How can a small helical protein grip a surface where greasy side chains lie among polar groups and exposed backbone? It has to cover the first without leaving the others short of hydrogen bonds. That is the problem posed by this site on a putative cysteine synthase from Sinorhizobium fredii.

Target sequence: MLHTTVTQLIGQTPVMSIDVPGRNATLVLKIEKNNPGGSMKDRMARSMVIAALQDGRLPPGGTIVESSSGNTGTGLALAALEFGLRFIAVVDHHAAPDKIRMMRALGAEIRYVEGDFREDEVAVVERQRLAAQLGAQLPGALFMNQSDNPANPEGYTGLVDELVAQLPDGIDAFVGCVGTGGSMTGISQRLKRNNPAVRTIAVEPAGSIVFGKPGHPYYQSGTGTPAGDEVGKVLDYGCIDEGVQVTDTQAFETARYIARRKGLLVGGSTGGAIYKALEFIGAGKLTGTVVTTVADGGEKYLGTIFDEEWMAKRRLLDPAIAAQLDGWLFGKARAA

Starting minibinder, 116 residues: SPEELFRQAYKYLLMGRFEEALKRLEEVVKENPDHPRALYNIALVHFWQGNTEKSIETFERAIEVDPSNVLYWAWLAFLLYLTGRPEEARKVLEEGLQRFPESERLKELLERLKKE

The two are predicted to dock like this:
Amino acid sequence: MLHTTVTQLIGQTPVMSIDVPGRNATLVLKIEKNNPGGSMKDRMARSMVIAALQDGRLPPGGTIVESSSGNTGTGLALAALEFGLRFIAVVDHHAAPDKIRMMRALGAEIRYVEGDFREDEVAVVERQRLAAQLGAQLPGALFMNQSDNPANPEGYTGLVDELVAQLPDGIDAFVGCVGTGGSMTGISQRLKRNNPAVRTIAVEPAGSIVFGKPGHPYYQSGTGTPAGDEVGKVLDYGCIDEGVQVTDTQAFETARYIARRKGLLVGGSTGGAIYKALEFIGAGKLTGTVVTTVADGGEKYLGTIFDEEWMAKRRLLDPAIAAQLDGWLFGKARAA
Amino acid sequence: SPEELFRQAYKYLLMGRFEEALKRLEEVVKENPDHPRALYNIALVHFWQGNTEKSIETFERAIEVDPSNVLYWAWLAFLLYLTGRPEEARKVLEEGLQRFPESERLKELLERLKKE
Repeated sequence: MLHTTVTQLIGQTPVMSIDVPGRNATLVLKIEKNNPGGSMKDRMARSMVIAALQDGRLPPGGTIVESSSGNTGTGLALAALEFGLRFIAVVDHHAAPDKIRMMRALGAEIRYVEGDFREDEVAVVERQRLAAQLGAQLPGALFMNQSDNPANPEGYTGLVDELVAQLPDGIDAFVGCVGTGGSMTGISQRLKRNNPAVRTIAVEPAGSIVFGKPGHPYYQSGTGTPAGDEVGKVLDYGCIDEGVQVTDTQAFETARYIARRKGLLVGGSTGGAIYKALEFIGAGKLTGTVVTTVADGGEKYLGTIFDEEWMAKRRLLDPAIAAQLDGWLFGKARAA
Repeated sequence: SPEELFRQAYKYLLMGRFEEALKRLEEVVKENPDHPRALYNIALVHFWQGNTEKSIETFERAIEVDPSNVLYWAWLAFLLYLTGRPEEARKVLEEGLQRFPESERLKELLERLKKE
């Protein structure tokens, strides 16, 4: 297909398999980092903007506003540029510098929340408050409000249709990260509509409150719900069979492992999802075709996850993780 | 029914499947040529596909069918401006402001044109 616009390049992303034959499983990676904005958030960003333009909430030449730590902001910047809109991204100082640079390259206006925040602290409540304020005060502006926007999960239905076409033998499980709940909800609901038996497992950072665990700081960006914030209203717990936590060390060491062993640079949340998928496969809890997403690329984390000094200063290195992953990938179920 | 076709088109729009959405919307207009919501969505799809002249023509038709919707006037003026036709955009905005003198959106677009 010869496309004429950049937003037409969103989706139709490839899949890559990692066989785990000793465990009767195949891990399938949906390569969402290949979207033009570099993440799966391009799908929901397009969906939210189209919905708002279609129903008249957003006028032509208007301004979109969003509280974003990176990938949603990049997707919205792309959509805004394409559709002739202004975009104001409200961020804090935890945002990866390369994510901010990408938004600026796409014409986004960056607005920082004020205040002193520790490096491991997330100012999500203040970001959301400022974004809502700007959406209400600026003429022709609209706060996208991804956490409470039904066009967010609806933006992922096409991802599932692609998976079904790419994997005609079926999908036995989906392991996905949960941030606002948009992708986890949109993907899981659609998968279960196609096959009610599919297992759906939501992965959150340790210290995230999505599944009722105590909150504490974490380094994983673009995922989880920190203490003091509300779980995204778009999250449908009814379509999730199990919620689990992954530590920063587990997530980041897995991202580093996949880069060295498979040549695929993945982001931290993807490392977390892959870690949990392999853990469940290794424990015999998941068999058959197990799907997860490569939500974004590791290229955005070269100064953090893939920087040995950055990892060491934060006590995130653990060589035992690679040994665990080797055991799950290359070990066999025990012969009795 | 026309409402079911519209619902199907909307789902395709959110997926970015514009050709499938357009098929459903065109079927609605074939059965009811004066369906302003269908015309509006067809015009948007043409714009999103890069078919800007068709989008302009379709917004002109939407205004003929329902001149009371300020959003159609705003879109038409905006598209004319984007395609390097600022005098036509100004004329549309001035006519729109005669009908909708309180429209902040039309006023904002007119101010943009003045700033070059």

All structures and binding effects here are computed, and none is measured. Each round modifies the best design so far. Residues belong to the binder unless marked as the target's.

## Round 1

Q: Is the Asn41Gln, Leu82Arg variant a weaker or stronger partner for the target?

A: Apparently neither, by prediction, so the starting design stays. In helix 3, the longer Gln41 keeps asparagine's hydrogen bond to target Gln54 and also rests against it. In helix 5, Arg82 only grazes target Gly84, where leucine had no lasting contact. Exchanging amides plausibly changes little.

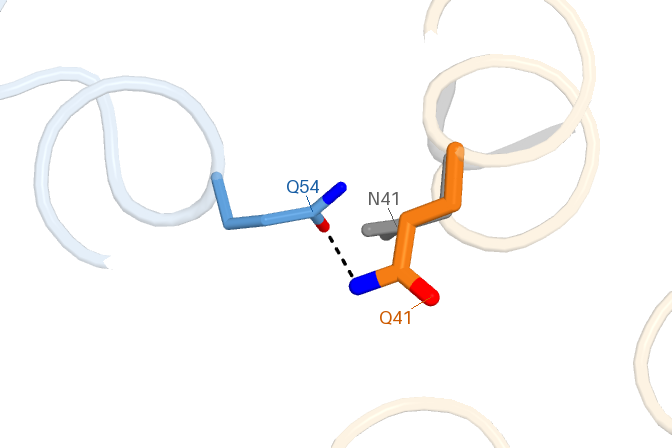
Asn41Gln beside target Gln54, with the old side chain gray, the new one orange and the target blue. In every panel, a dashed line is a polar contact in that particular model; the text follows the consensus of the predictions, so the two can differ.

## Round 2

Q: Does Leu44Ile with Leu82Arg do anything to binding at all?

A: Yes, it weakens predicted binding and is set aside. Leu44 in helix 3 brushes target Leu53 and Gln54, whereas isoleucine loses touch. Arg82 merely skims target residues 81 to 84. Branching nearer the backbone may fit position 44 poorly, though that substitution is not isolated.

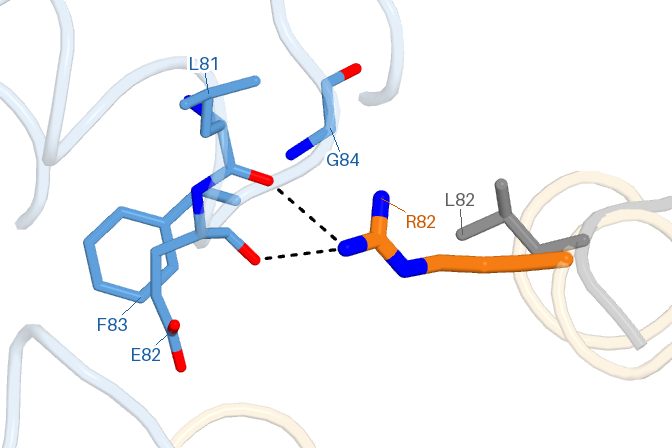
Leu82Arg with target Leu81, Glu82, Phe83 and Gly84.

## Round 3

Q: Does the Leu82Arg, Arg112Gln variant hold onto the target as well as before?

A: Yes, and slightly better in the prediction, so both substitutions carry forward. Arg82 lightly touches target Gly84. In helix 7, Gln112 gives up arginine's hydrogen bond to the backbone of target Gly61, and Glu108 leaves target Pro139. These contacts do not explain the gain.

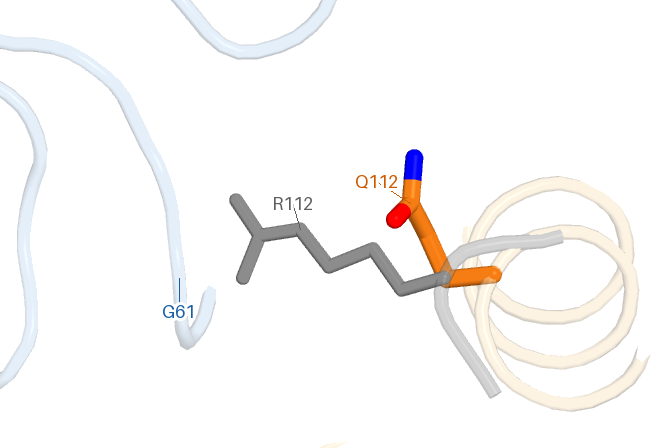
Arg112Gln with target Gly61.

## Round 4

Q: Would dropping the Leu14Tyr, Gln112Arg variant mean missing a better binder?

A: No, it is predicted to bind about the same, and is not kept. Leu14 in helix 1 nestles against target Ser47, Ile50, Ala51 and Glu154. Tyrosine retains target Ile50 and Ala51 and hydrogen-bonds to target Gln54, while Lys11 loses its salt bridge to target Glu154. Arg112 regains its backbone bond but approaches the positive target Arg86. Gains and losses may cancel.

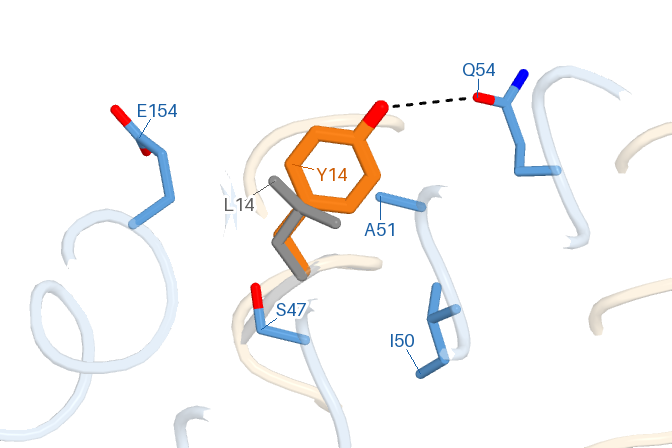
Leu14Tyr with target Ser47, Ile50, Ala51, Gln54 and Glu154.

## Round 5

Q: Would Leu14Gln with Gly50His help or hurt the interaction?

A: Hurt, as modelled, so neither stays. Gln14 hydrogen-bonds to target Ser47 but abandons leucine's other partners, and the Lys11 salt bridge goes again. In a loop, His50 leans on target Thr5, where glycine grazed target Thr4. Lost nonpolar cover over target Ile50 and Ala51 is a likely cause, although histidine may contribute.

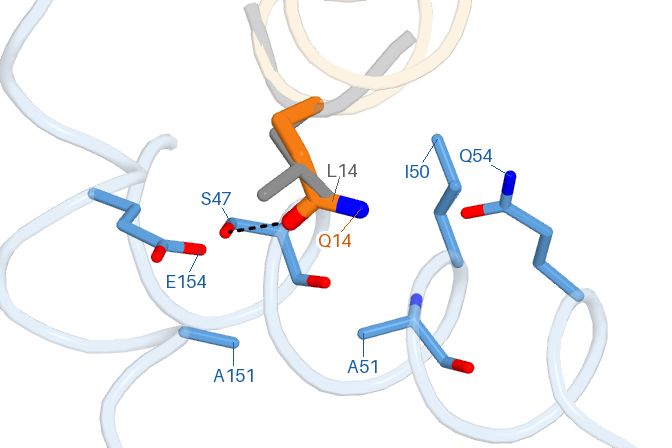
Leu14Gln with target Ser47, Ile50, Ala51, Gln54, Ala151 and Glu154.

## Round 6

Q: Do Asn41Asp and Gln112Arg together strengthen binding?

A: Yes, predicted binding strengthens, making this the best design so far. Asp41 keeps the hydrogen bond to target Gln54, and its carboxylate may be a stronger acceptor than an amide. Arg112, unlike glutamine, bonds to the backbone of target Gly61, despite nearby target Arg86. Arg105 also bonds to the backbone of target Gly56, and Glu108 returns to target Pro139. Neither substitution can take sole credit.

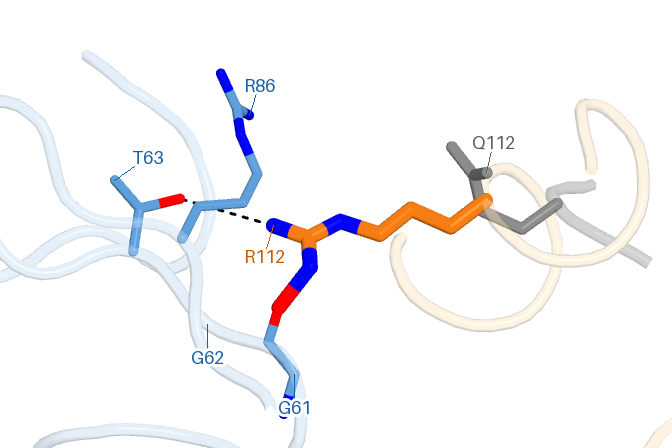
Gln112Arg with target Gly61, Gly62, Thr63 and Arg86.

## Round 7

Q: Is the Arg17Lys, Asp41Asn variant a weaker or stronger partner?

A: Slightly weaker, the prediction suggests, so it is passed over. Lys17 preserves the loop's salt bridge to target Asp161, and Asn41 still bonds to target Gln54. Gln49 gains a backbone hydrogen bond with target Gln8, but helix 7 loses the two hydrogen bonds and the packing it just acquired, which may explain the dip.

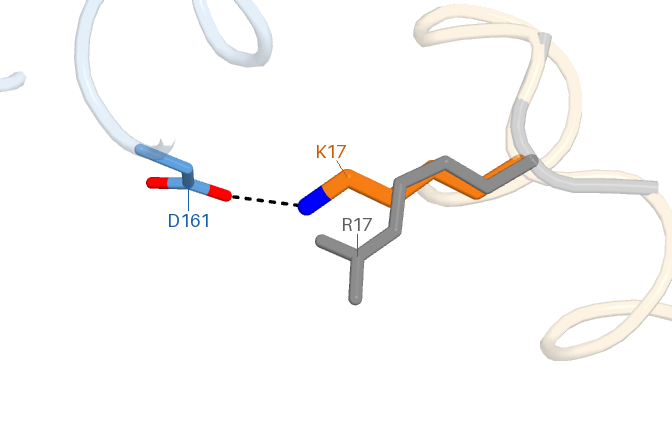
Arg17Lys with target Asp161.

## Round 8

Q: Do Asp41Ser, Leu44Asn and Arg112Ser together affect binding at all?

A: Yes, they weaken it in the model, and none is kept. Ser41 and Asn44 both hydrogen-bond to target Gln54, but short Ser112 no longer reaches target Gly61. Phe47 parts from target Phe83, and Arg105 from target Gly56. Extra polar contact seemingly cannot repay these losses, though the three effects are inseparable.

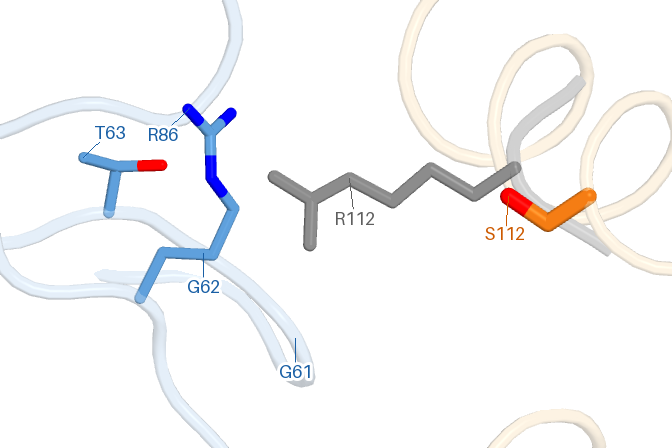
Arg112Ser with target Gly61, Gly62, Thr63 and Arg86.

## Round 9

Q: Does the Phe6Leu, Asp41Asn variant hold on as well as the best design so far?

A: It probably holds on less well, by prediction, and is not adopted. Neither residue at position 6 in helix 1 steadily touches the target, and Asn41 retains the bond to target Gln54. The contacts offer no clear cause; the lost charge or altered packing within the binder could matter.

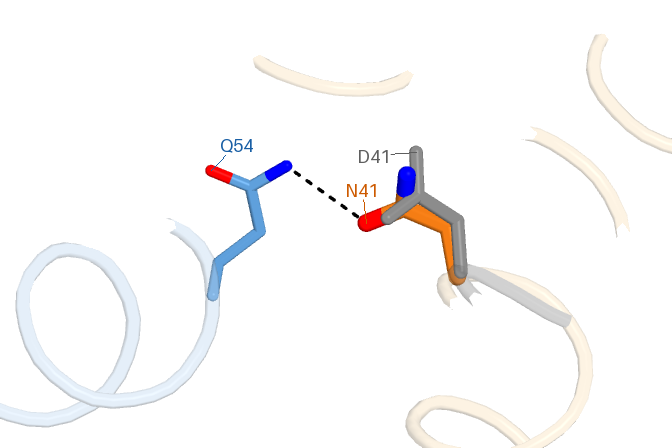
Asp41Asn with target Gln54.

## Round 10

Q: Would leaving out the Asp41Asn, Leu71Arg variant mean missing a better binder?

A: No, computed binding declines slightly, so it is left out. Leu71 in helix 5 only brushes target Gly56, while arginine settles against it and bonds to the backbone of target Asp55. Asn41 still bonds to target Gln54. Three pairings now share Asp41Asn and lean downward, which suggests that the carboxylate is useful.

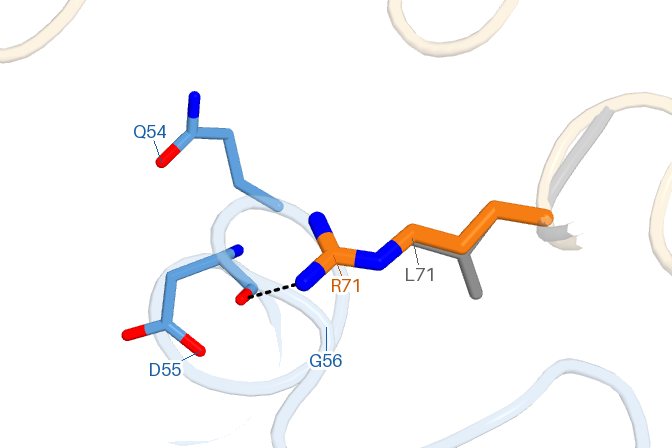
Leu71Arg with target Gln54, Asp55 and Gly56.

## Round 11

Q: Would Trp48Tyr help or hurt the interaction?

A: Help, the model predicts, and it joins the best design so far. In helix 3, tyrosine covers target Ile50, Leu53 and Phe83 as tryptophan did, and adds packing and a hydrogen bond with target Gln54. Leu13 also meets target Gln54, Tyr10 shifts to target Ala51, and Arg82 bonds to the backbone of target Glu82, although Arg105 and Glu108 lose contacts. This lone substitution earns the credit, plausibly because a hydroxyl-tipped ring suits a greasy patch with a polar edge.

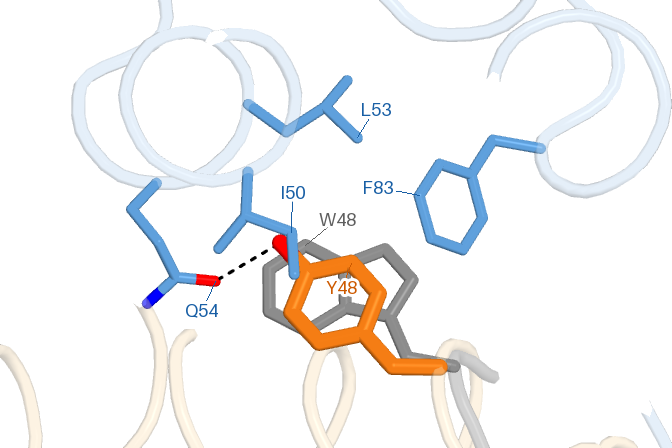
Trp48Tyr with target Ile50, Leu53, Gln54 and Phe83.

## Round 12

Q: Do Asp41Asn, Phe47Tyr and Tyr48Trp together strengthen binding?

A: No, predicted binding gets far weaker, and all are discarded. Positions 41 and 48 both lose their hydrogen bonds to target Gln54. Phe47 in helix 3 lies against target Phe83, whereas tyrosine only skims that residue and its neighbors. Loosening polar and aromatic contacts together may explain the large drop.

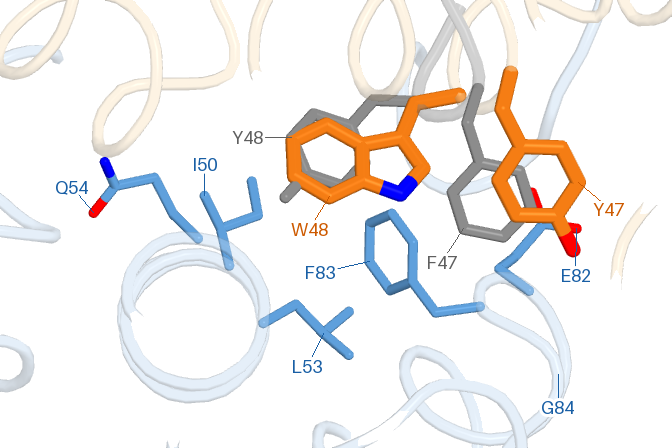
Tyr48Trp and Phe47Tyr with target Ile50, Leu53, Gln54, Glu82, Phe83 and Gly84.

## Round 13

Q: Is the Asp41Asn, Phe47Trp, Tyr48Trp variant a weaker or stronger partner?

A: Weaker, it appears from the model, so nothing carries forward. The same two bonds to target Gln54 vanish, as do those from Gln49 to target Thr4 and Arg82 to target Glu82. Trp47 does stay against target Phe83, which may soften the loss relative to Tyr47.

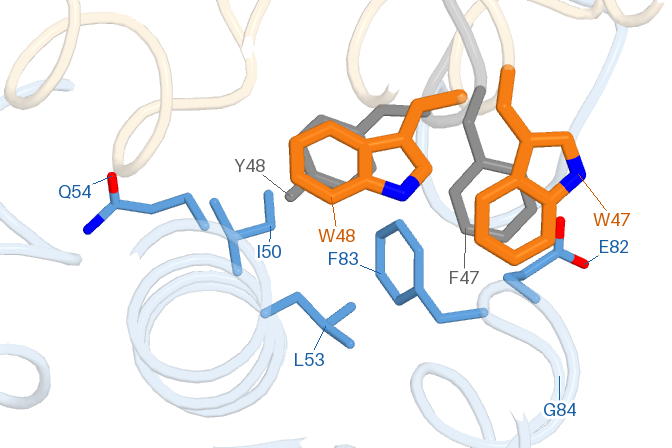
Tyr48Trp and Phe47Trp with target Ile50, Leu53, Gln54, Glu82, Phe83 and Gly84.

## Round 14

Q: Does the Asp41Asn, Tyr48Trp, Leu71Ile variant hold onto the target as well as before?

A: No, it is predicted to hold on far less well, and is rejected. Ile71 sits more firmly on target Pro59 and Pro60 than leucine, and Asn41 bonds to target Gln54. Positions 13, 44 and 48 lose their hold on that glutamine, although Tyr10 and Arg37 gain contacts there. Undoing Asp41 and Tyr48 is a likely cause, but isoleucine's share is unknown.

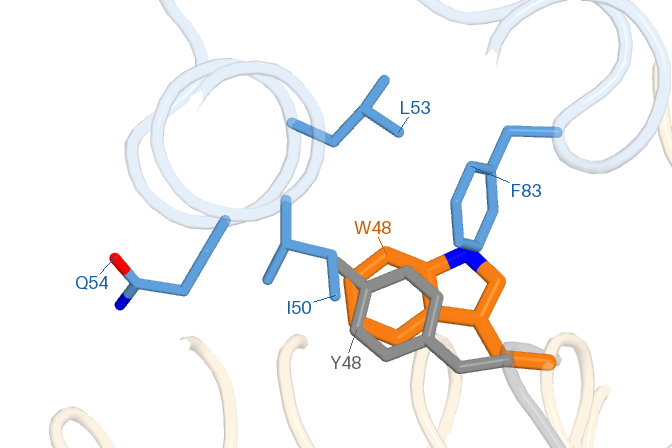
Tyr48Trp with target Ile50, Leu53, Gln54 and Phe83.

## What the target wants

The overall best design comes from round 11. It carries Asn41Asp, Trp48Tyr and Leu82Arg, with the original Arg112 restored. It is predicted to bind far better than the start, with a confidently modelled interface.

Final sequence: SPEELFRQAYKYLLMGRFEEALKRLEEVVKENPDHPRALYDIALVHFYQGNTEKSIETFERAIEVDPSNVLYWAWLAFLLYRTGRPEEARKVLEEGLQRFPESERLKELLERLKKE

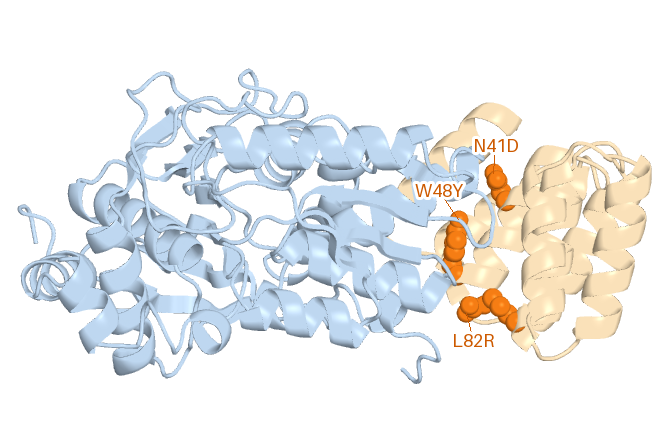
The final complex, with the target pale blue, the binder pale orange and side chains that differ from the start as orange spheres.

The predictions favor nonpolar cover over target Ile50, Ala51, Leu53 and Phe83, supplied by Leu14, Phe47 and Tyr48, together with hydrogen bonds to target Gln54 from Tyr48 and Asp41. Tyrosine at 48 has the cleanest support, while the case for aspartate at 41 rests on repeated combinations.

Around this center, Trp75 and Phe78 cover target Pro60, though neither is varied. A positive side chain at 17 pairs with target Asp161, and Arg82 and Arg112 reach the target's backbone, with their individual worth unresolved.

The predictions disfavor combinations that put glutamine at 14, isoleucine or asparagine at 44, or tyrosine at 47, and especially those that surrender Asp41 and Tyr48 together. They favor adding a hydrogen bond while keeping the nonpolar packing around it.